# A nanobody against Kitasatospora riboflavin kinase

Target, riboflavin kinase (possibly a single domain): MAPDPGSDVPPPAIYSGWLTRPATGAVHRATISIGTNPTFEDGPQVHTEVYCHDTSDDLYGEHVALWFVARIRDTVRFASVDELLLAVEADVRRSEALLDSARGRRVLAAAAR

Starting nanobody: QVQLVESGGGSVQAGGSLRLSCAASGTLSGFVFLGWFRQAPGKEREGVAALVSFLGSAYYADSVKGRFTVSLDNAKNTVYLQMNSLKPEDTALYYCAAKEGRSPRGRPRFTPYYWGQGTQVTVSA

Computed backbone of the complex, before any changes:
Amino acid sequence: MAPDPGSDVPPPAIYSGWLTRPATGAVHRATISIGTNPTFEDGPQVHTEVYCHDTSDDLYGEHVALWFVARIRDTVRFASVDELLLAVEADVRRSEALLDSARGRRVLAAAAR
Amino acid sequence: QVQLVESGGGSVQAGGSLRLSCAASGTLSGFVFLGWFRQAPGKEREGVAALVSFLGSAYYADSVKGRFTVSLDNAKNTVYLQMNSLKPEDTALYYCAAKEGRSPRGRPRFTPYYWGQGTQVTVSA
């Protein structure tokens, strides 16, 4: 089920999932970060960031839905840019594999209804 | 192909500010990394600041946190590095760098870095 503002958001982590765009009917492969703001003011706030594997379209301000397939890993801090980029590349590869799995295809079928 | 061109480098006294720009020519259709490296003479190149597409915040090296800010103007395909409270230790050749992470066949591979030519920043005591 697609998350709504203030509804069940999965715990902080990196996830594989689908992004759907109701305005066009488009569906995109995604890697999703659910995290907390690292600032010290007001304590942690949950933030959702999405990387679409197959489009460079600017989705700012567009209504989209996220369909979570599987958790990939915890969010962590990195000691260097090189460590960070290696992790990001691995996340995207794992996300692709999960999206192609039976669970990924089942979630896609539910999203496309 | 993407070409990156830096500008905004120069000489400044300690405590001063500079703003670097990196304009991308061609289409930067999807980045996973967009940011700045620097290399001082006789030292290894180090990552300074970066935007990574799904982290929600910028990465900064410890030596520049609180002084440098990276930002992106998508409409102009330009990334900026605002450098405040500059120190002589910030003297270096600053490079813009980018990686794309598209996978039209469902096999995601990030490109090698695209690099700019570099712009010199010199901070005098």

The site combined a target helix, around Val81 to Glu96, with neighboring strands bearing Ile14, Thr31, Glu49 and Tyr51. The nanobody's Phe33, Tyr59 and Phe110 lay along the helix, while its Phe54 reached the strands. Both chains are numbered sequentially, without an antibody numbering scheme.

All structures and binding effects here were computed, and none has been checked by experiment. Each mutant was compared with the parent, the best design up to that point.

## The loops near target Tyr51 and His53

S53T/S103A ranked level with the parent and was not kept. In CDR3, Ala103 lost the backbone hydrogen bond to target His53, while CDR2 residue 53 stayed peripheral. That bond seemed dispensable.

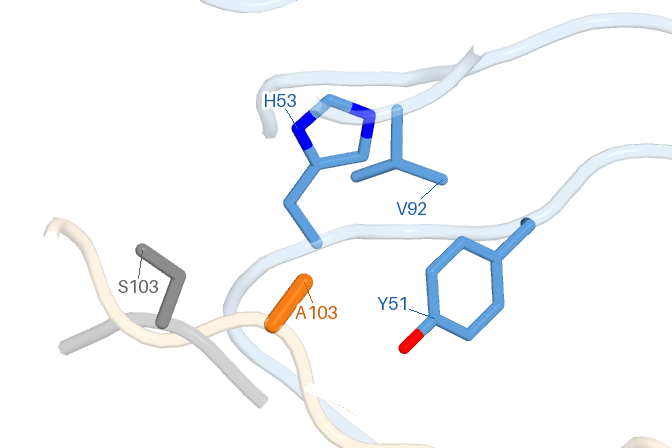
S103A near target Tyr51, His53 and Val92, with the old side chain gray, the new one orange and target residues blue. Only one of the repeated predictions is pictured each time, with dashes for its possible hydrogen bonds; the description keeps to bonds found in a majority of the models.

F31W/F54G was predicted to leave binding about the same, so the parent stayed. Binder residue 31 had no steady contact in either form. Gly54 gave up the ring's packing against target Ile14, Thr31, Glu49, Tyr51 and Val88, and the contacts do not explain why this cost so little.

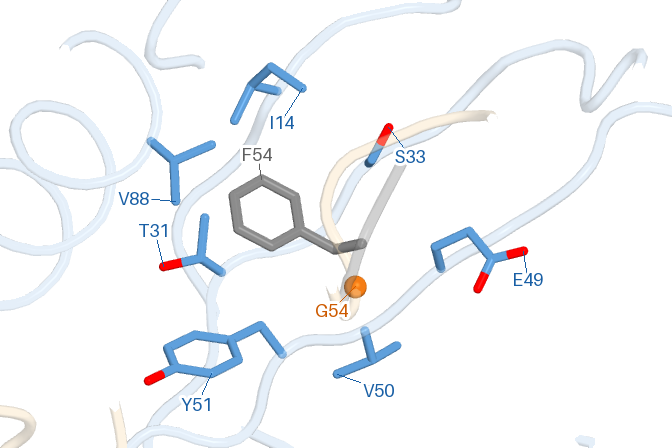
F54G beside target Ile14, Thr31, Tyr51 and Val88.

S29K/S103R also ranked alongside the parent and was dropped. Lys29 in CDR1 only grazed target Ser56 and Asp58, forming no salt bridge, and Arg103 lost the bond to target His53. Neither added charge found a steady partner.

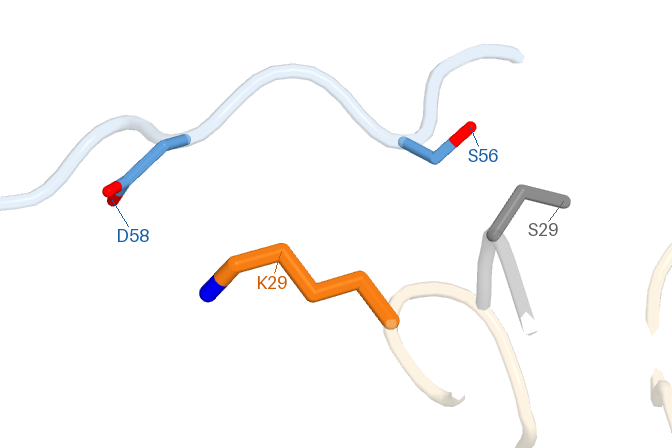
S29K near target Ser56 and Asp58, with the old binder laid onto the new pose.

## Between the helix and the strands

S57Y/G101F was predicted to strengthen binding greatly and became the parent. The pose shifted. Where Ser57 had made no steady contact, Tyr57 nestled among target Ile14, Phe78, Leu84, Ala87 and Val88 and hydrogen-bonded to Arg73 and Asp91. Phe101 traded glycine's backbone bond to target Tyr51 for packing against Tyr51, Val88, Glu89 and Val92. Both rings plausibly buried hydrophobic surface, though their contributions could not be separated.

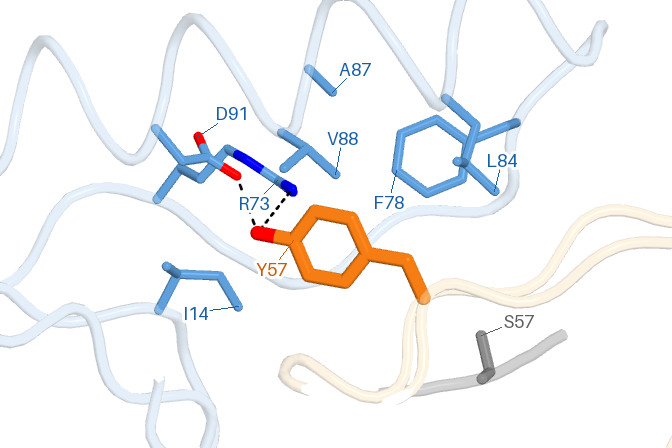
S57Y among target Arg73, Phe78, Leu84 and Asp91, with the old binder laid onto the new pose.

F54I/F110R ranked far worse. Ile54 still touched target Tyr51 and Val88, but the pose moved and Arg110 lost all of phenylalanine's contacts with target Leu85, Val88 and Glu89. A flexible, charged side chain probably suited this largely nonpolar patch poorly.

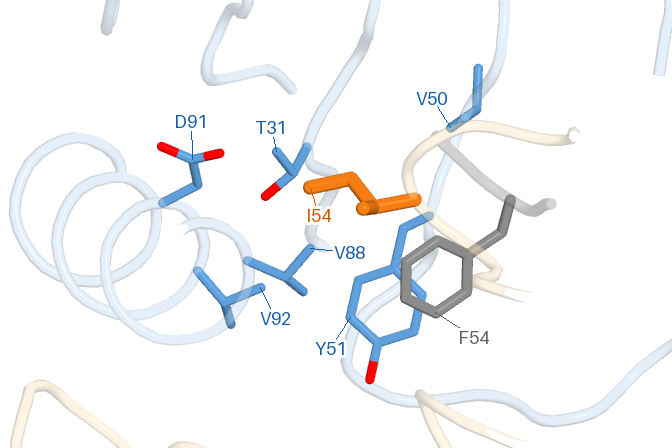
F54I beside target Thr31, Tyr51 and Val88.

F33I/A58F/F101Y was predicted to weaken binding. The smaller Ile33 no longer reached target Val81, and Tyr101 held target Tyr51 and Val92 but lost Val88 and Glu89. Phe58 picked up target Pro38, apparently too little to offset the thinner coverage of the helix.

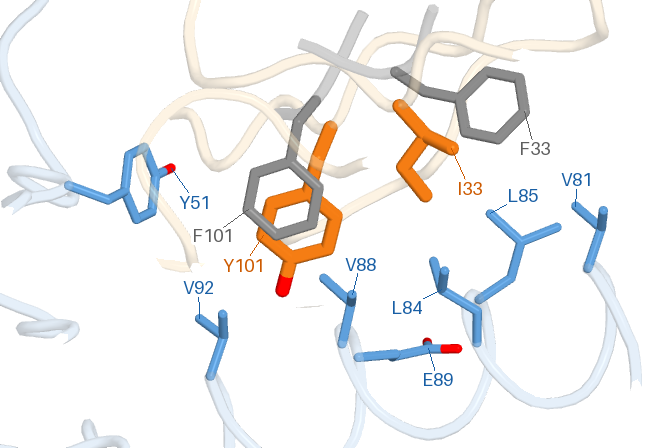
F101Y and F33I near target Tyr51, Val81, Leu85 and Val92.

Y57W/R102W ranked below the parent. In a shifted pose, Trp57 retained only target Phe78 and lost the hydrogen bonds to Arg73 and Asp91, suggesting that the bulkier ring could not use tyrosine's niche. Binder residue 102 remained marginal.

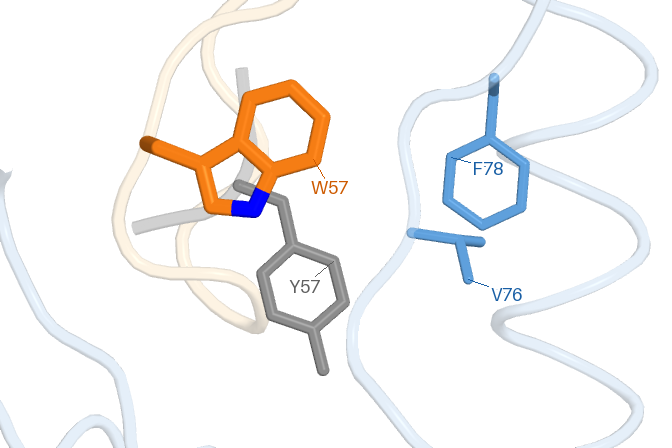
Y57W near target Val76 and Phe78, with the old binder laid onto the new pose.

F33E/F54Y was predicted to destabilize the complex severely. The pose shifted, and Tyr54 gained packing and a hydrogen bond to target Asp91. Glu33, however, kept only target Leu85, losing Val81 and Leu84. Placing a carboxylate against these hydrophobic residues was the likelier liability.

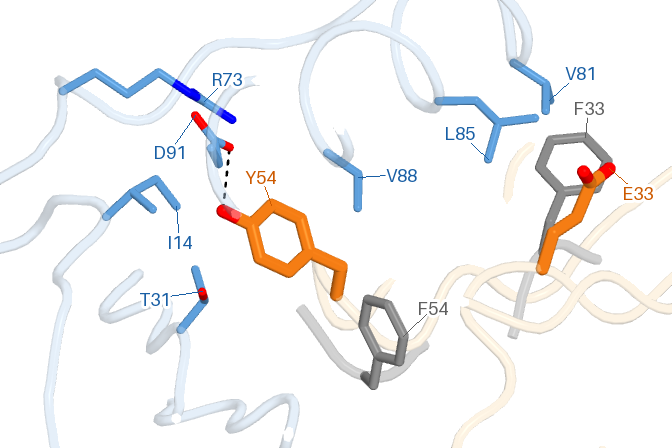
F54Y and F33E near target Val81, Leu85, Val88 and Asp91.

L55H/Y57L/P108H also ranked far worse, with another shift in pose. His55 hydrogen-bonded to target Asp91, but Leu57 kept none of tyrosine's contacts. In CDR3, His108 exchanged target Glu89 and Arg93 for Glu96. The lost tyrosine network may have outweighed the new bond.

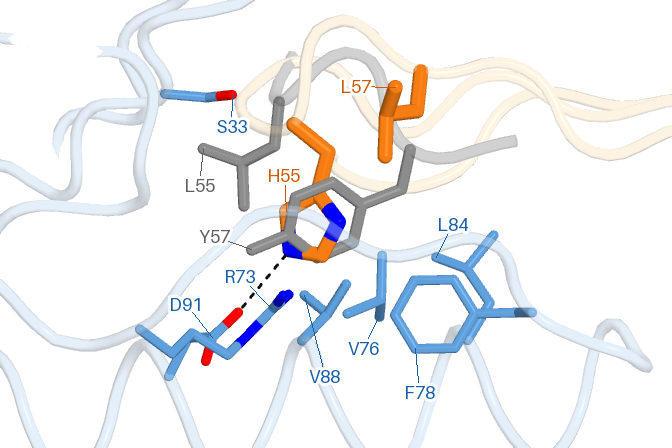
L55H and Y57L near target Ser33, Arg73, Phe78 and Asp91.

Weaker binding was predicted for L55G/G56R/Y57R, which adopted a different pose. Gly55 let go of target Thr31 and Ser33, Arg56 bonded to the backbone of target Asp57, and Arg57 left the tyrosine's niche for target Glu49. These polar contacts seemed a poor trade for buried hydrophobic surface.

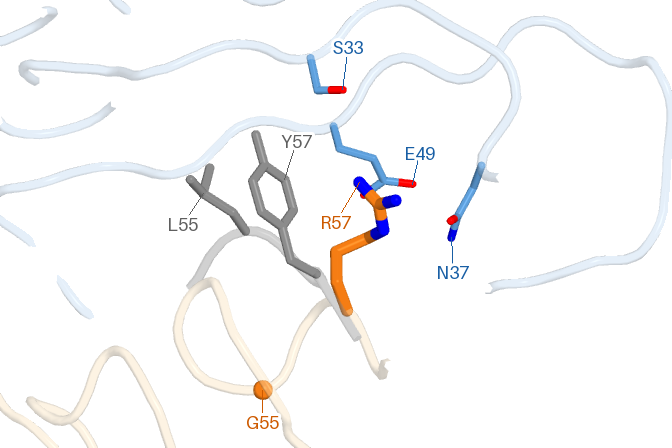
Y57R and L55G near target Ser33, Asn37 and Glu49, with the old binder laid onto the new pose.

## CDR2 around target Glu49 and Asp91

F54Y/G56P was predicted to stabilize the complex and became the parent. As the pose shifted, Tyr54 added target Ile14, Thr31 and Val50 to its Tyr51 and Val88 contacts and hydrogen-bonded to Asp91. Pro56 rested against target His47 and Glu49, where glycine had made little contact, and may have stiffened the loop. F54Y had fared badly alongside F33E, so its value apparently depended on the accompanying change.

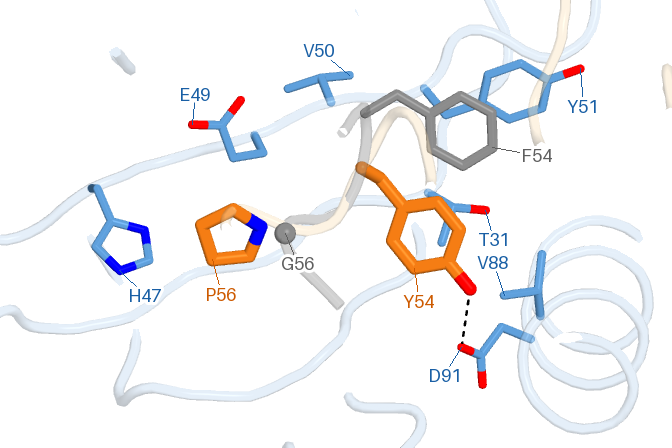
F54Y and G56P near target His47, Glu49, Tyr51 and Asp91.

S29V/L55Y/F101L ranked worse than this parent. Val29 met target Asp58, and Tyr55, replacing a loosely engaged leucine, reached target Ile14, Thr75, Val76 and Phe78. Leu101, though, lost the ring's contacts with target His53 and Glu96, which may have mattered more.

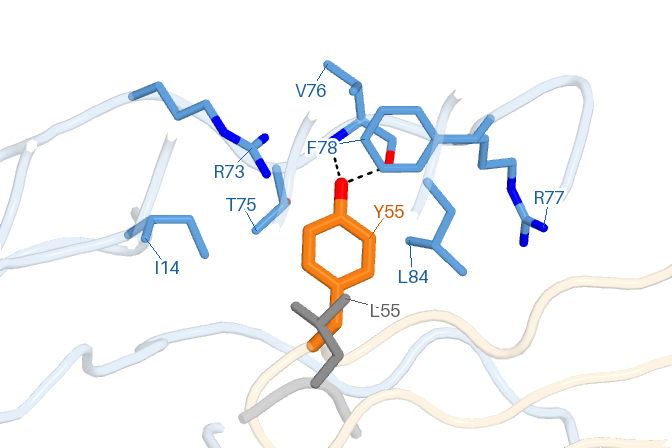
L55Y beside target Ile14, Thr75, Val76 and Phe78.

A large loss of binding was predicted for A50L/P56N/Y59F. Leu50 gained target Val81, but Asn56 only brushed the His47 and Glu49 surface that proline had covered. Lacking a hydroxyl, Phe59 lost the hydrogen bonds to the backbone of target Ala79 and Ser80. Either loss could have loosened CDR2.

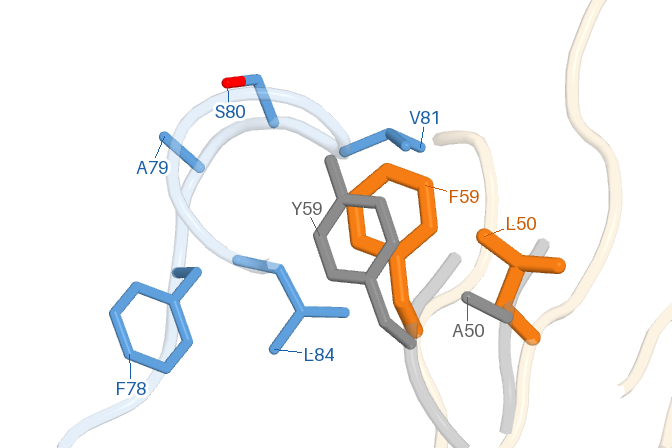
Y59F and A50L near target Ala79, Ser80, Val81 and Leu84.

G30K/Y54F was predicted to destabilize the complex. Lys30 preserved the backbone bond to target Tyr51 and added contact with target Ser56. Phe54 kept tyrosine's packing but could not hydrogen-bond to target Asp91, pointing tentatively to the hydroxyl.

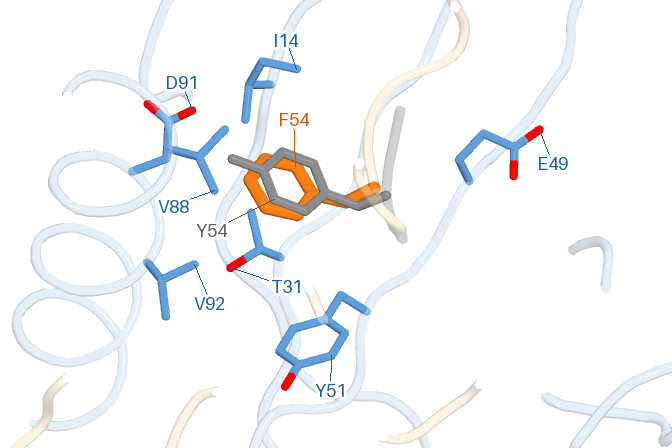
Y54F among target Ile14, Tyr51, Val88 and Asp91.

## CDR2 and the helix face

Y57S/A58P/Y113L ranked better and became the parent. By then Tyr57 had left its earlier niche and only hydrogen-bonded to target Asn37, so Ser57 gave up little. Like the alanine before it, Pro58 made no steady contact, and Leu113 touched target Leu85 as tyrosine had. The contacts do not explain the gain, though proline may have restrained CDR2.

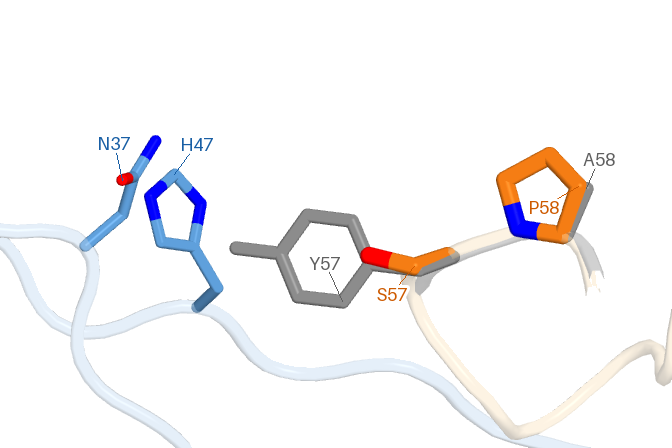
Y57S and A58P near target Asn37 and His47.

Y54F/P56G was predicted to weaken binding. Phe54 again retained the packing without the bond to target Asp91, and Gly56 largely withdrew from target Glu49. This repeat supported a role for the hydroxyl, although Y54F was never tested alone.

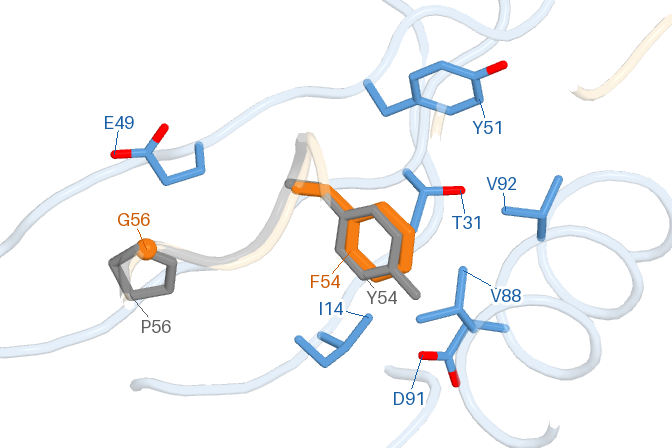
Y54F and P56G near target Glu49, Tyr51 and Asp91.

Y54N/F101P/F110Y ranked far worse, and its placement on the target was too uncertain to assign contacts. It removed the two rings that had flanked target Tyr51, and Pro101 also lacked a backbone NH, so a broad loss of fit was plausible.

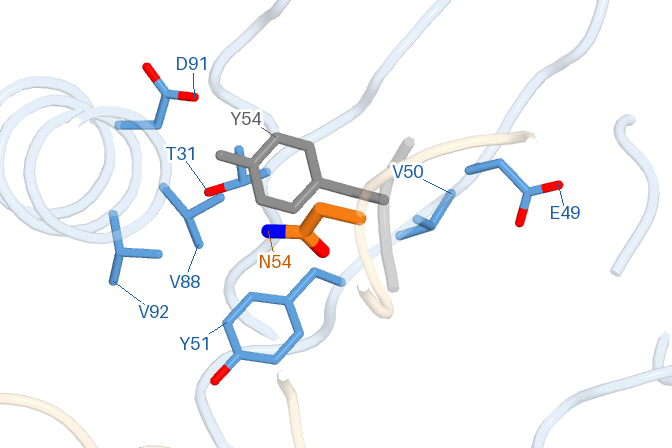
Y54N with target Thr31, Tyr51, Val88 and Asp91.

F33I/E100W/F110Y ranked worse and was not kept. Ile33 traded target Val81 for Val88, and Trp100 stayed as peripheral as glutamate. Tyr110 held target Glu89 but lost Val92 and Arg93. Poorer coverage at both ends of the helix probably contributed.

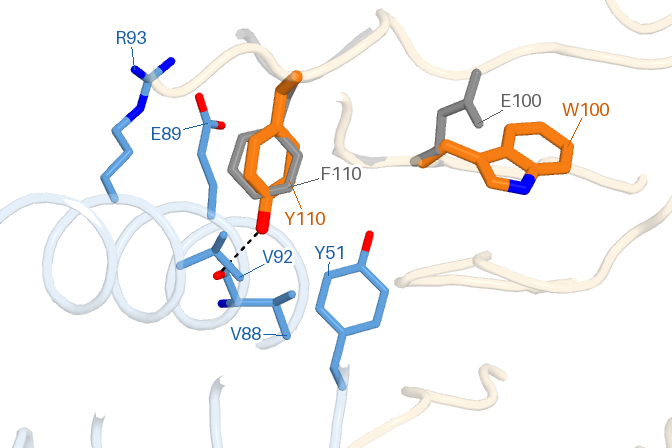
F110Y and E100W near target Tyr51, Glu89, Val92 and Arg93.

## What the target wants

The best design was the Y57S/A58P/Y113L mutant, which ranked far better than the start and had a confidently modeled interface. It carried F54Y/G56P/A58P/G101F/Y113L, with position 57 back to serine.

Final nanobody: QVQLVESGGGSVQAGGSLRLSCAASGTLSGFVFLGWFRQAPGKEREGVAALVSYLPSPYYADSVKGRFTVSLDNAKNTVYLQMNSLKPEDTALYYCAAKEFRSPRGRPRFTPLYWGQGTQVTVSA

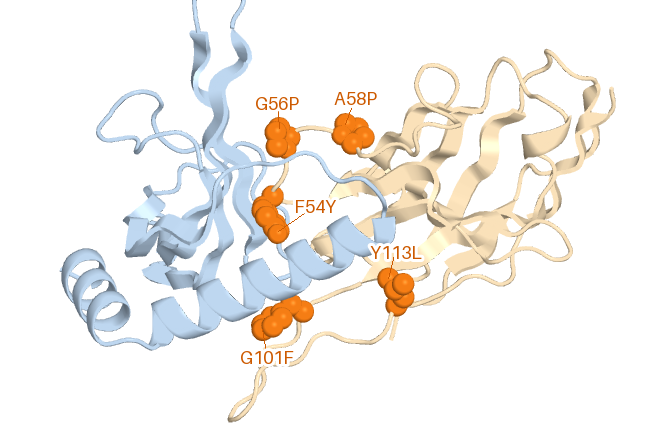
The final complex, with the target pale blue, the binder pale orange and side chains that differ from the start as orange spheres.

The predictions favored aromatic cover along the target helix: binder Phe33 over Val81 and Leu85, Phe110 over Glu89, Val92 and Arg93, and Phe101 bridging Tyr51 and Val92. They also favored tyrosines that both packed and hydrogen-bonded, with binder Tyr54 reaching target Asp91 and Tyr59 the backbone of target Ala79. Proline suited binder position 56, against target Glu49, and was accommodated at 58. Binder Tyr57 appeared useful only while the pose seated it between helix and strands.

Because changes came in groups, these preferences remain inferences. The predictions argued against charges at binder positions 33 and 110, against replacing Phe33, Phe101 or Phe110 even with similar residues, and against removing the hydroxyls of Tyr54 and Tyr59.